An arginine on a strand of the target, a RimJ/RimL-family protein N-acetyltransferase from Myroides, meets the starting nanobody in two ways: it lies against a valine and forms a salt bridge with an aspartate. The surrounding site combines aromatic and aliphatic side chains with several acidic ones. All structures, and all verdicts on whether a mutation strengthens, weakens or preserves binding, are computed rather than measured.

Target sequence: MPTMRNILLRDFNPTEDVVFFENLYNKEENMRFIPFKKGGIIREDVKDRFSPKSDRKLFVVTDIVTSSIIGEAGIYNYESFANEYELGYIMDCNYWNKGLGKEICATLIHKVFNELSGVKAVCRMYQENIASIKVSQANNMILEREDVLDNGRTRLTYVLHKNG

Starting nanobody (VHH, 119 residues): QVQLQESGGGLVQSGGSLRLSCAASRNISLFNTMGWYRQAPGNQRELVASISSSGSIDYVDSVKGRFTISRDIAENTVYLQMNSLNPEDTAVYYCKGTRITAFVEDDYWGKGTQVTVSS

Here is the predicted structure of the unmutated complex.
Amino acid sequence: MPTMRNILLRDFNPTEDVVFFENLYNKEENMRFIPFKKGGIIREDVKDRFSPKSDRKLFVVTDIVTSSIIGEAGIYNYESFANEYELGYIMDCNYWNKGLGKEICATLIHKVFNELSGVKAVCRMYQENIASIKVSQANNMILEREDVLDNGRTRLTYVLHKNG
Amino acid sequence: QVQLQESGGGLVQSGGSLRLSCAASRNISLFNTMGWYRQAPGNQRELVASISSSGSIDYVDSVKGRFTISRDIAENTVYLQMNSLNPEDTAVYYCKGTRITAFVEDDYWGKGTQVTVSS
């Protein structure tokens, strides 16, 4: 594993960050595999998304050298158990295919295991989201389950157990 | 898990009013969208009204001006005020919550409450 760090996770700054995320969430390519509202995202939607929620923590992802915003990363309660967490991230398309998704995911896994006393990290995606599948696999996550939903889509569940 | 329970359905005369309630077992602020759907016999389930976590509201055209969706975050409850009811509003009404976590969304449905509007 590389020992060099390329990204930092920080708290959302409601004064400085809103316009960046408004633009990020309105780029169709960035949101292709994200079920969040398509198009028409306004600043109030961004502020709501980053407002404190009891079931999740969102971070701003920045380039460690330039401090430019790359995207967001999040840790969500996984609905069955208090010590299990679901991971997610959204990157601006200008940062894709540079290994940063793998690093963001690894950083989230580390936070789950070492900061949240978590025992299980989870990534779920629809099977068409090849990039998310590859990031999960690159973090040694194992396919635990496939669910065929009523609408005919297949949802995958990748997991990593602490110390496993 | 999250459970949704509807109440407030019943029999009402045309022109009357009903108020539906949907109580959630967890804080409703964790849903990206909550809403009401209805299904009449022989029809597919259709959206009636929805409210987003930011407060944005949408209605199907047939209920605009007659129905009002609202929420009480402190009580973990979403409401549907239905005024000027007509027989075509007769249906089972379902509460739905949608939680978007990362790359997927989870849908949660109540069991439904019957609304019957007599002519």

Numbering is sequential along each chain and follows no antibody scheme. The binder's CDR3 supplies most of the starting interface, including the Val104 and Asp106 that meet this arginine, target Arg124. In CDR1, Leu30 touches target Asp55, while Ser53 and Ser54 of CDR2 reach Asp48 on a target helix.

For the first mutant, L30Q, we expect stronger binding than for the starting design. Both side chains rest against Asp55 in a target loop, but a polar amide plausibly suits that carboxylate better than a hydrocarbon does. CDR3 also adjusts: Ile100 gains contact with target Phe36, Thr101 settles against target Glu86, and Ala102 replaces Phe103 beside target Gly88. The benefit may therefore be partly indirect. L30Q is carried forward.

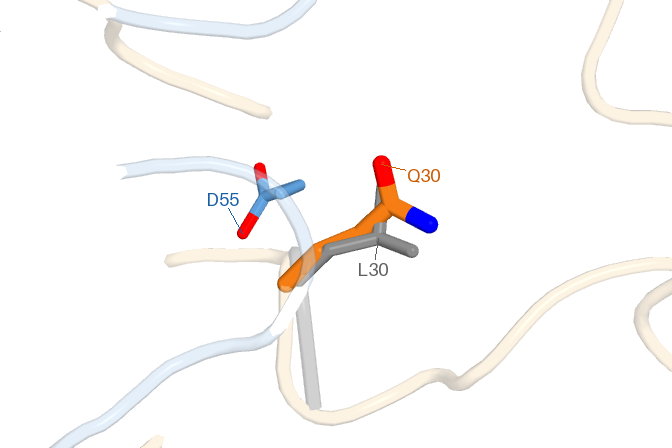
L30Q beside target Asp55, with the old side chain in gray, the new one in orange and the target in blue. Only one of the repeated predictions is pictured each time, with dashes for its possible hydrogen bonds; the discussion ignores those that don't recur across predictions.

Mutant V104F is modelled as a poorer binder than the best design so far. Valine at this CDR3 position sits against target Arg124, Met125, Tyr126 and Arg155. Phenylalanine keeps these neighbours and adds target Pro35 and Leu149, but the binder moves, forming new contacts elsewhere while CDR2 loses target Asp45 and Asp48. The ring probably needs more room than the original arrangement allows.

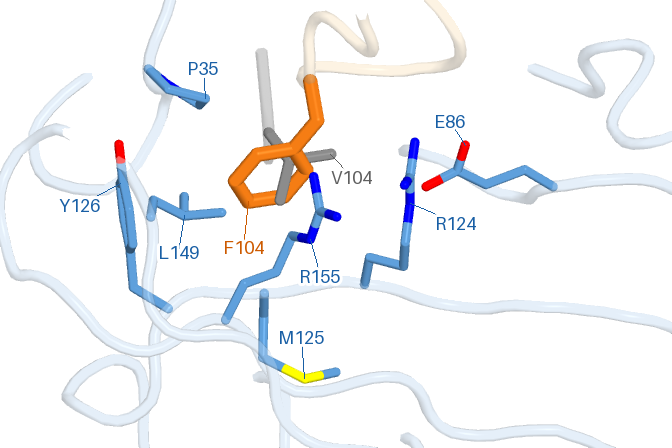
V104F among target Pro35, Arg124, Met125, Tyr126, Leu149 and Arg155.

The predicted affinity of F103I is lower than that of the best design so far. Phe103 in CDR3 spans target Ile34, Tyr89, Met125 and Ser132, whereas isoleucine retains only Ile34 and Met125. Hydrophobic character alone appears insufficient here, since the shorter, branched side chain lacks the reach and flat surface of the ring.

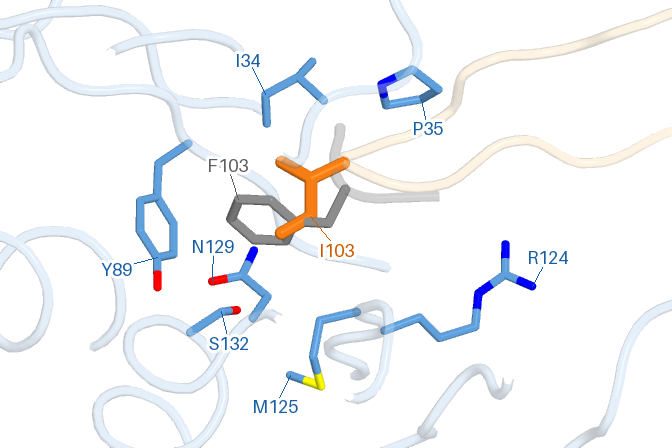
F103I with target Ile34, Tyr89, Met125, Ser132 and their neighbours.

For R99Y, we expect much weaker binding than for the best design so far. Arg99 in CDR3 forms a salt bridge with target Asp55 and a hydrogen bond to the backbone of target Asn77. Tyrosine offers a neutral hydrogen bond to Asp55 and gives up the backbone link. The size of the loss suggests that this spot needs the guanidinium group, which combines positive charge with several hydrogen-bond donors.

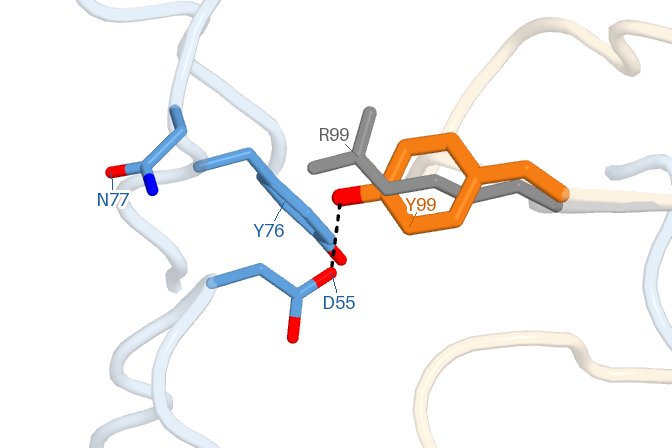
R99Y near target Asp55, Tyr76 and Asn77.

Mutant T101I behaves in the calculations as a severely compromised binder. Thr101 in CDR3 lies against target Tyr76 and Glu86, hydrogen-bonding to the glutamate and, through its backbone, to the tyrosine. Isoleucine is similarly branched but has no hydroxyl, and merely touches Glu86. The binder shifts, Ala102 comes up against both target residues, and CDR2 loses its contacts with target Asp45 and Asp48. Threonine's hydrogen bonds may help to position the loop.

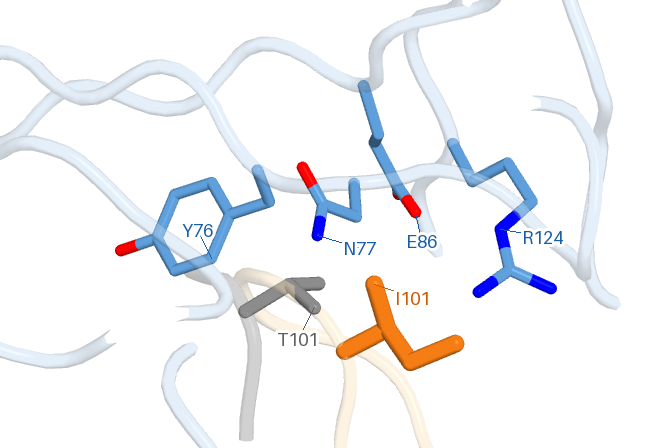
T101I with target Tyr76, Asn77, Glu86 and Arg124.

The computed affinity of S54R is about the same as that of the best design so far. Ser54 in CDR2 hydrogen-bonds to target Asp45 and touches Asp48. Arginine extends along target Glu44, Asp45 and Asp48 and forms a salt bridge with Asp45. Although the charges are complementary, the cost of desolvating and ordering a long side chain may cancel the gain. Serine is retained.

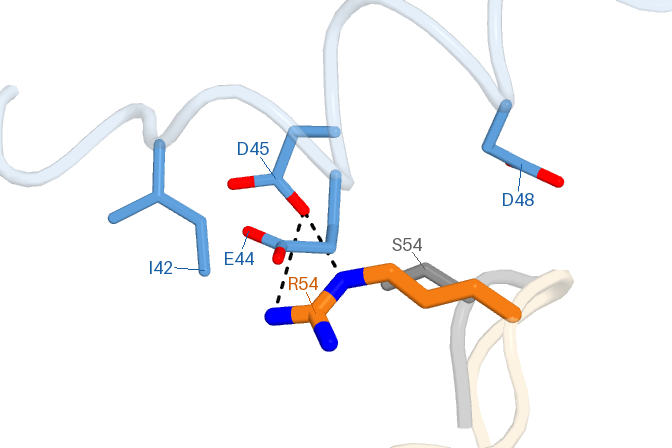
S54R alongside target Ile42, Glu44, Asp45 and Asp48.

Binding of V104D is expected to fall far below that of the best design so far. The mutant cannot be placed reliably on the target, so its contacts are unknown. Target Arg124 and Arg155 might seem good partners for an aspartate, but valine also meets target Met125 and Tyr126. A likely reading is that this position calls for nonpolar packing and tolerates a carboxylate poorly.

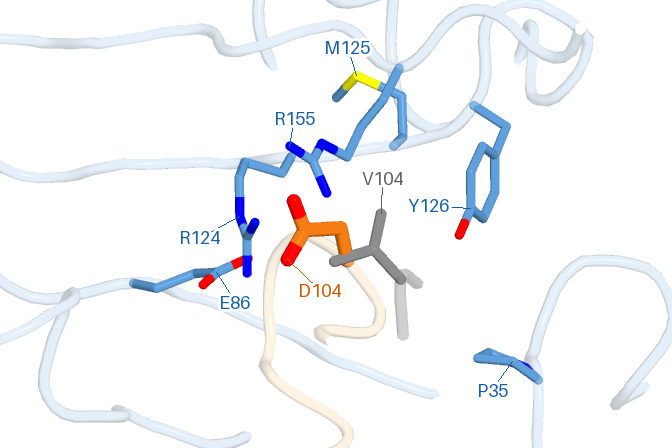
V104D laid onto the earlier design's pose, with target Arg124, Met125, Tyr126 and Arg155.

Mutant D106Y is predicted to be a far poorer binder than the best design so far. Asp106 in CDR3 forms salt bridges with target Arg124 and Arg155. Tyrosine lies against both and hydrogen-bonds to target Glu86 and Arg124, so the position remains well connected. Those neutral interactions apparently cannot replace a negative charge beside the arginines.

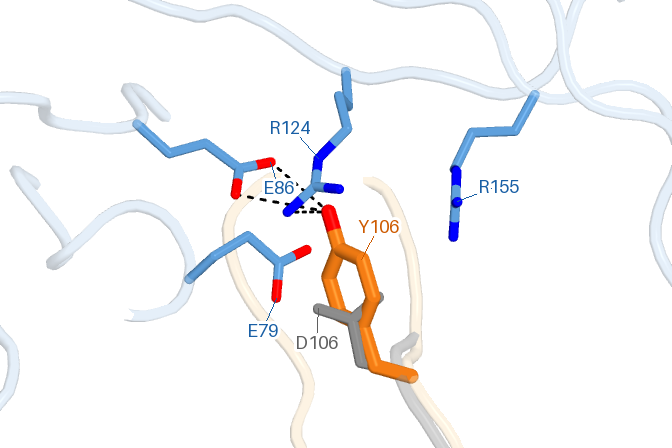
D106Y with target Glu79, Glu86, Arg124 and Arg155.

For Q30W, modelled affinity seems essentially unchanged from the best design so far. Tryptophan trades glutamine's contact with target Asp55 for a hydrogen bond to the backbone of target Asn77. Binder Ala102 and Phe103 gain contacts with target Tyr76 and Gly88, respectively, while CDR2 loses those with target Asp45 and Asp48. These changes may offset one another, and glutamine stays.

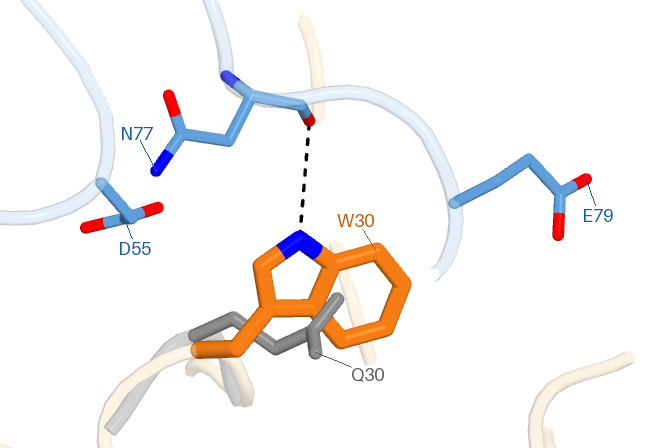
Q30W near target Asp55, Asn77 and Glu79, with the old binder laid onto the new pose.

For V104P, we expect far weaker binding than for the best design so far. No dependable bound arrangement emerges to compare with valine's fit against target Arg124, Met125, Tyr126 and Arg155. Proline is also small and nonpolar, but it restricts the backbone and removes an amide hydrogen, which may keep CDR3 from adopting its bound shape.

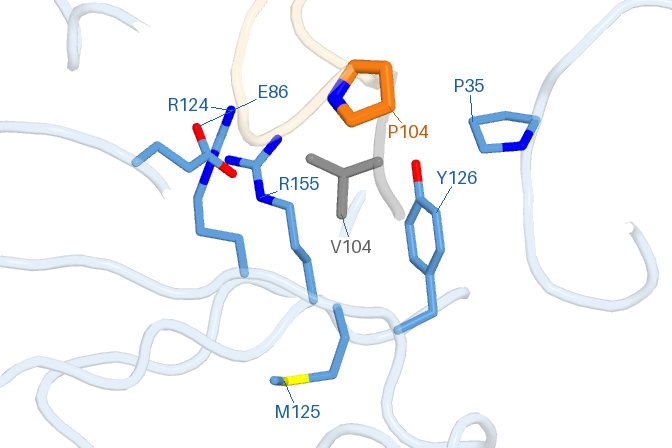
V104P superimposed on the earlier design's pose, with target Arg124, Met125, Tyr126 and Arg155.

Mutant N32D is modelled as an improved binder relative to the best design so far. Asn32 in CDR1 has no persistent contact with the target, and aspartate only grazes target Arg49 and Arg56. The backbone of binder Gln30 gains a hydrogen bond to Arg56, which now also lies near the like-charged binder Arg99. The added negative charge may attract the target arginines and soften that repulsion, even without a salt bridge. The best design so far becomes L30Q+N32D.

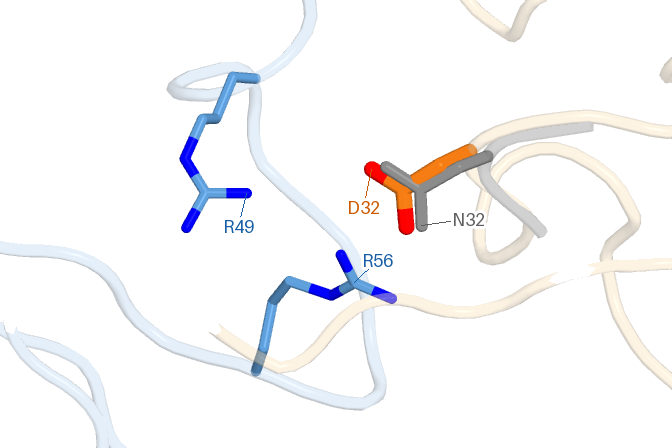
N32D with target Arg49 and Arg56.

The predicted affinity of I28V is lower than that of this double mutant. Ile28 in CDR1 makes no lasting target contact, and valine only brushes target Asp55. Nearby, binder Gln30 exchanges its contact with Asp55 for one with target Lys53. Direct contacts do not explain the loss, although the smaller side chain may alter how CDR1 sits.

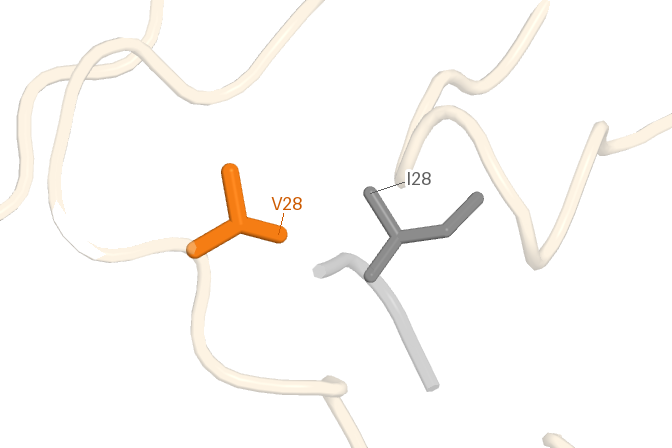
I28V with the old binder laid onto the new pose and no target residue near enough to draw.

We expect T101F to bind more weakly than the best design so far. Phenylalanine preserves threonine's contact with target Tyr76 and Glu86 but cannot hydrogen-bond to the glutamate. The backbone link from binder Gln30 to target Arg56 also disappears. Together with the isoleucine result, this points to a preference for a small hydroxyl-bearing residue over a larger hydrophobic one.

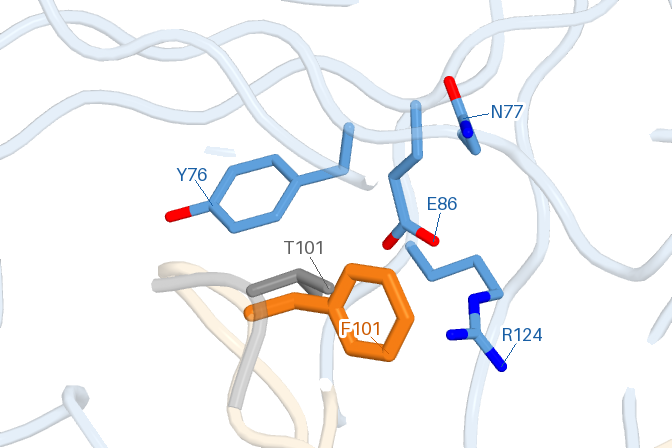
T101F beside target Tyr76, Asn77, Glu86 and Arg124.

Mutant D106S is computed to be a greatly weakened binder. Serine hydrogen-bonds to target Arg155, but the salt bridges to that residue and Arg124 are gone. Binder Glu105 and Tyr108 gain hydrogen bonds to the target, while Gln30 and Ser54 lose theirs. Since a small and a large neutral replacement both fare badly, charge is the likeliest requirement at position 106.

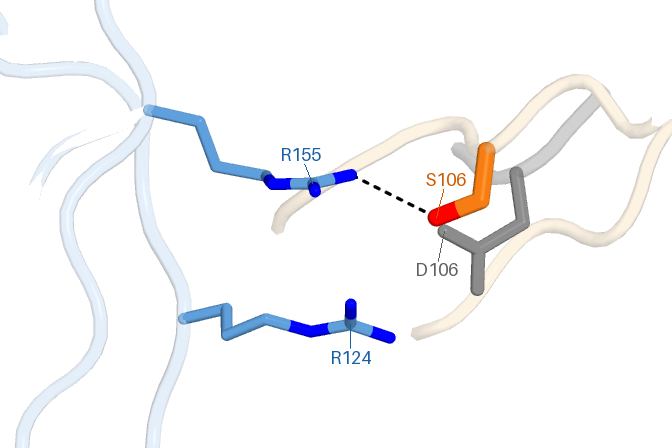
D106S with target Arg124 and Arg155.

The modelled affinity of F103G appears lower than that of the best design so far. Removing the ring gives up its packing with target Ile34, Tyr89, Met125 and Ser132, leaving only glancing contacts along target Phe33 to Pro35 and Arg124 to Tyr126. New contacts from binder Arg99 and Glu105 do not make up the difference. As with isoleucine, the space is probably underfilled, and glycine may also loosen the loop.

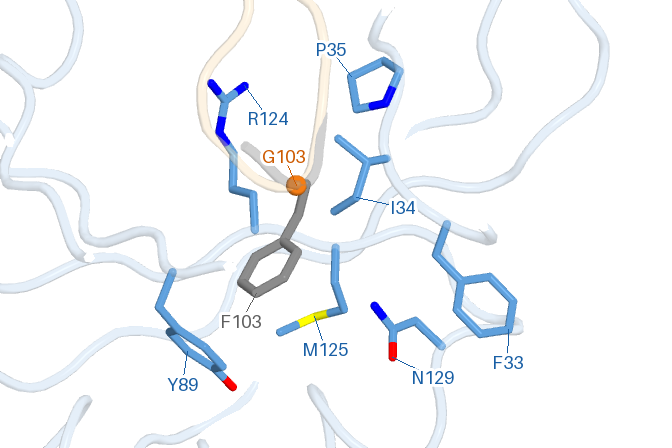
F103G among target Phe33, Ile34, Pro35, Tyr89, Arg124, Met125 and Asn129.

For I100Y, we expect binding on par with the best design so far. Both residues at this CDR3 position rest on Pro35 and Phe36 in a target loop. That nonpolar surface seems to accept an aliphatic or an aromatic partner, with no clear reward for extra size. Isoleucine is kept.

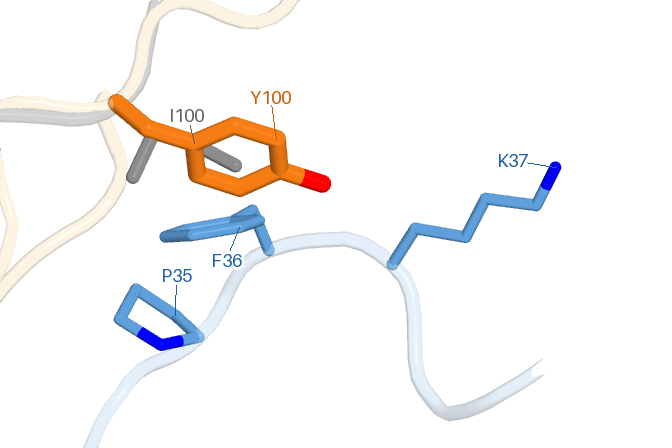
I100Y next to target Pro35, Phe36 and Lys37.

Mutant S54A is predicted to bind about as well as the best design so far. Alanine still touches target Asp48 but loses serine's contact with target Asp45, including the hydrogen bond. As with arginine, changing the interaction with Asp45 has little net effect, which suggests a permissive position. The mutation is not carried forward.

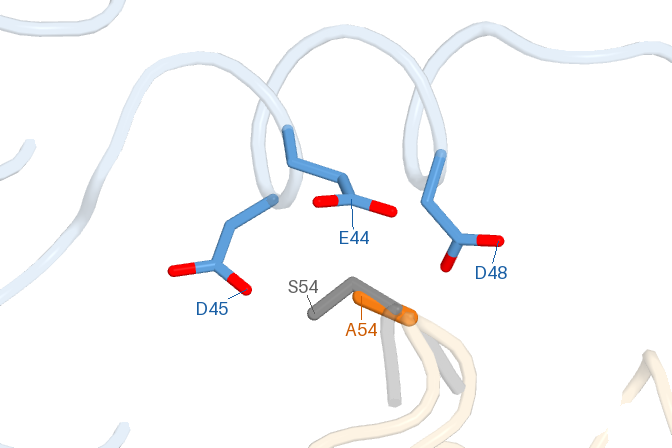
S54A with target Glu44, Asp45 and Asp48.

The best design overall is L30Q+N32D. It is predicted to bind far better than the starting nanobody, with moderate confidence in the modelled interface.

Final sequence: QVQLQESGGGLVQSGGSLRLSCAASRNISQFDTMGWYRQAPGNQRELVASISSSGSIDYVDSVKGRFTISRDIAENTVYLQMNSLNPEDTAVYYCKGTRITAFVEDDYWGKGTQVTVSS

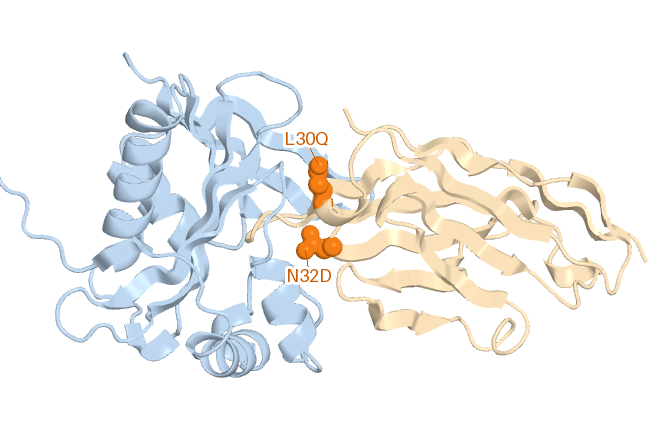
The final complex, with the target in pale blue, the binder in pale orange and the L30Q+N32D side chains as orange spheres.

Against this target, the predictions favor an interface carried by CDR3, with matched charges on either side of a nonpolar core. Binder position 99 favors arginine, facing target Asp55 and the Asn77 backbone, and position 106 favors aspartate, facing target Arg124 and Arg155. Between them, the preferred residues are threonine at 101 to hydrogen-bond with target Glu86, phenylalanine at 103 to reach target Tyr89 and Ser132, and a compact valine at 104 against target Met125 and Tyr126. In CDR1, the predictions favor glutamine over leucine at 30, where tryptophan does about as well as glutamine, along with aspartate at 32 near target Arg49 and Arg56, and isoleucine over valine at 28. Binder positions 54 and 100 tolerate the replacements tested.

The changes to avoid, by these predictions, are neutralizing binder position 99 or 106, placing a larger hydrophobic residue at 101, shrinking 103, and introducing a bulky ring, a negative charge or proline at 104. Across these positions, the modelled site favors a match in charge and shape over added contact alone.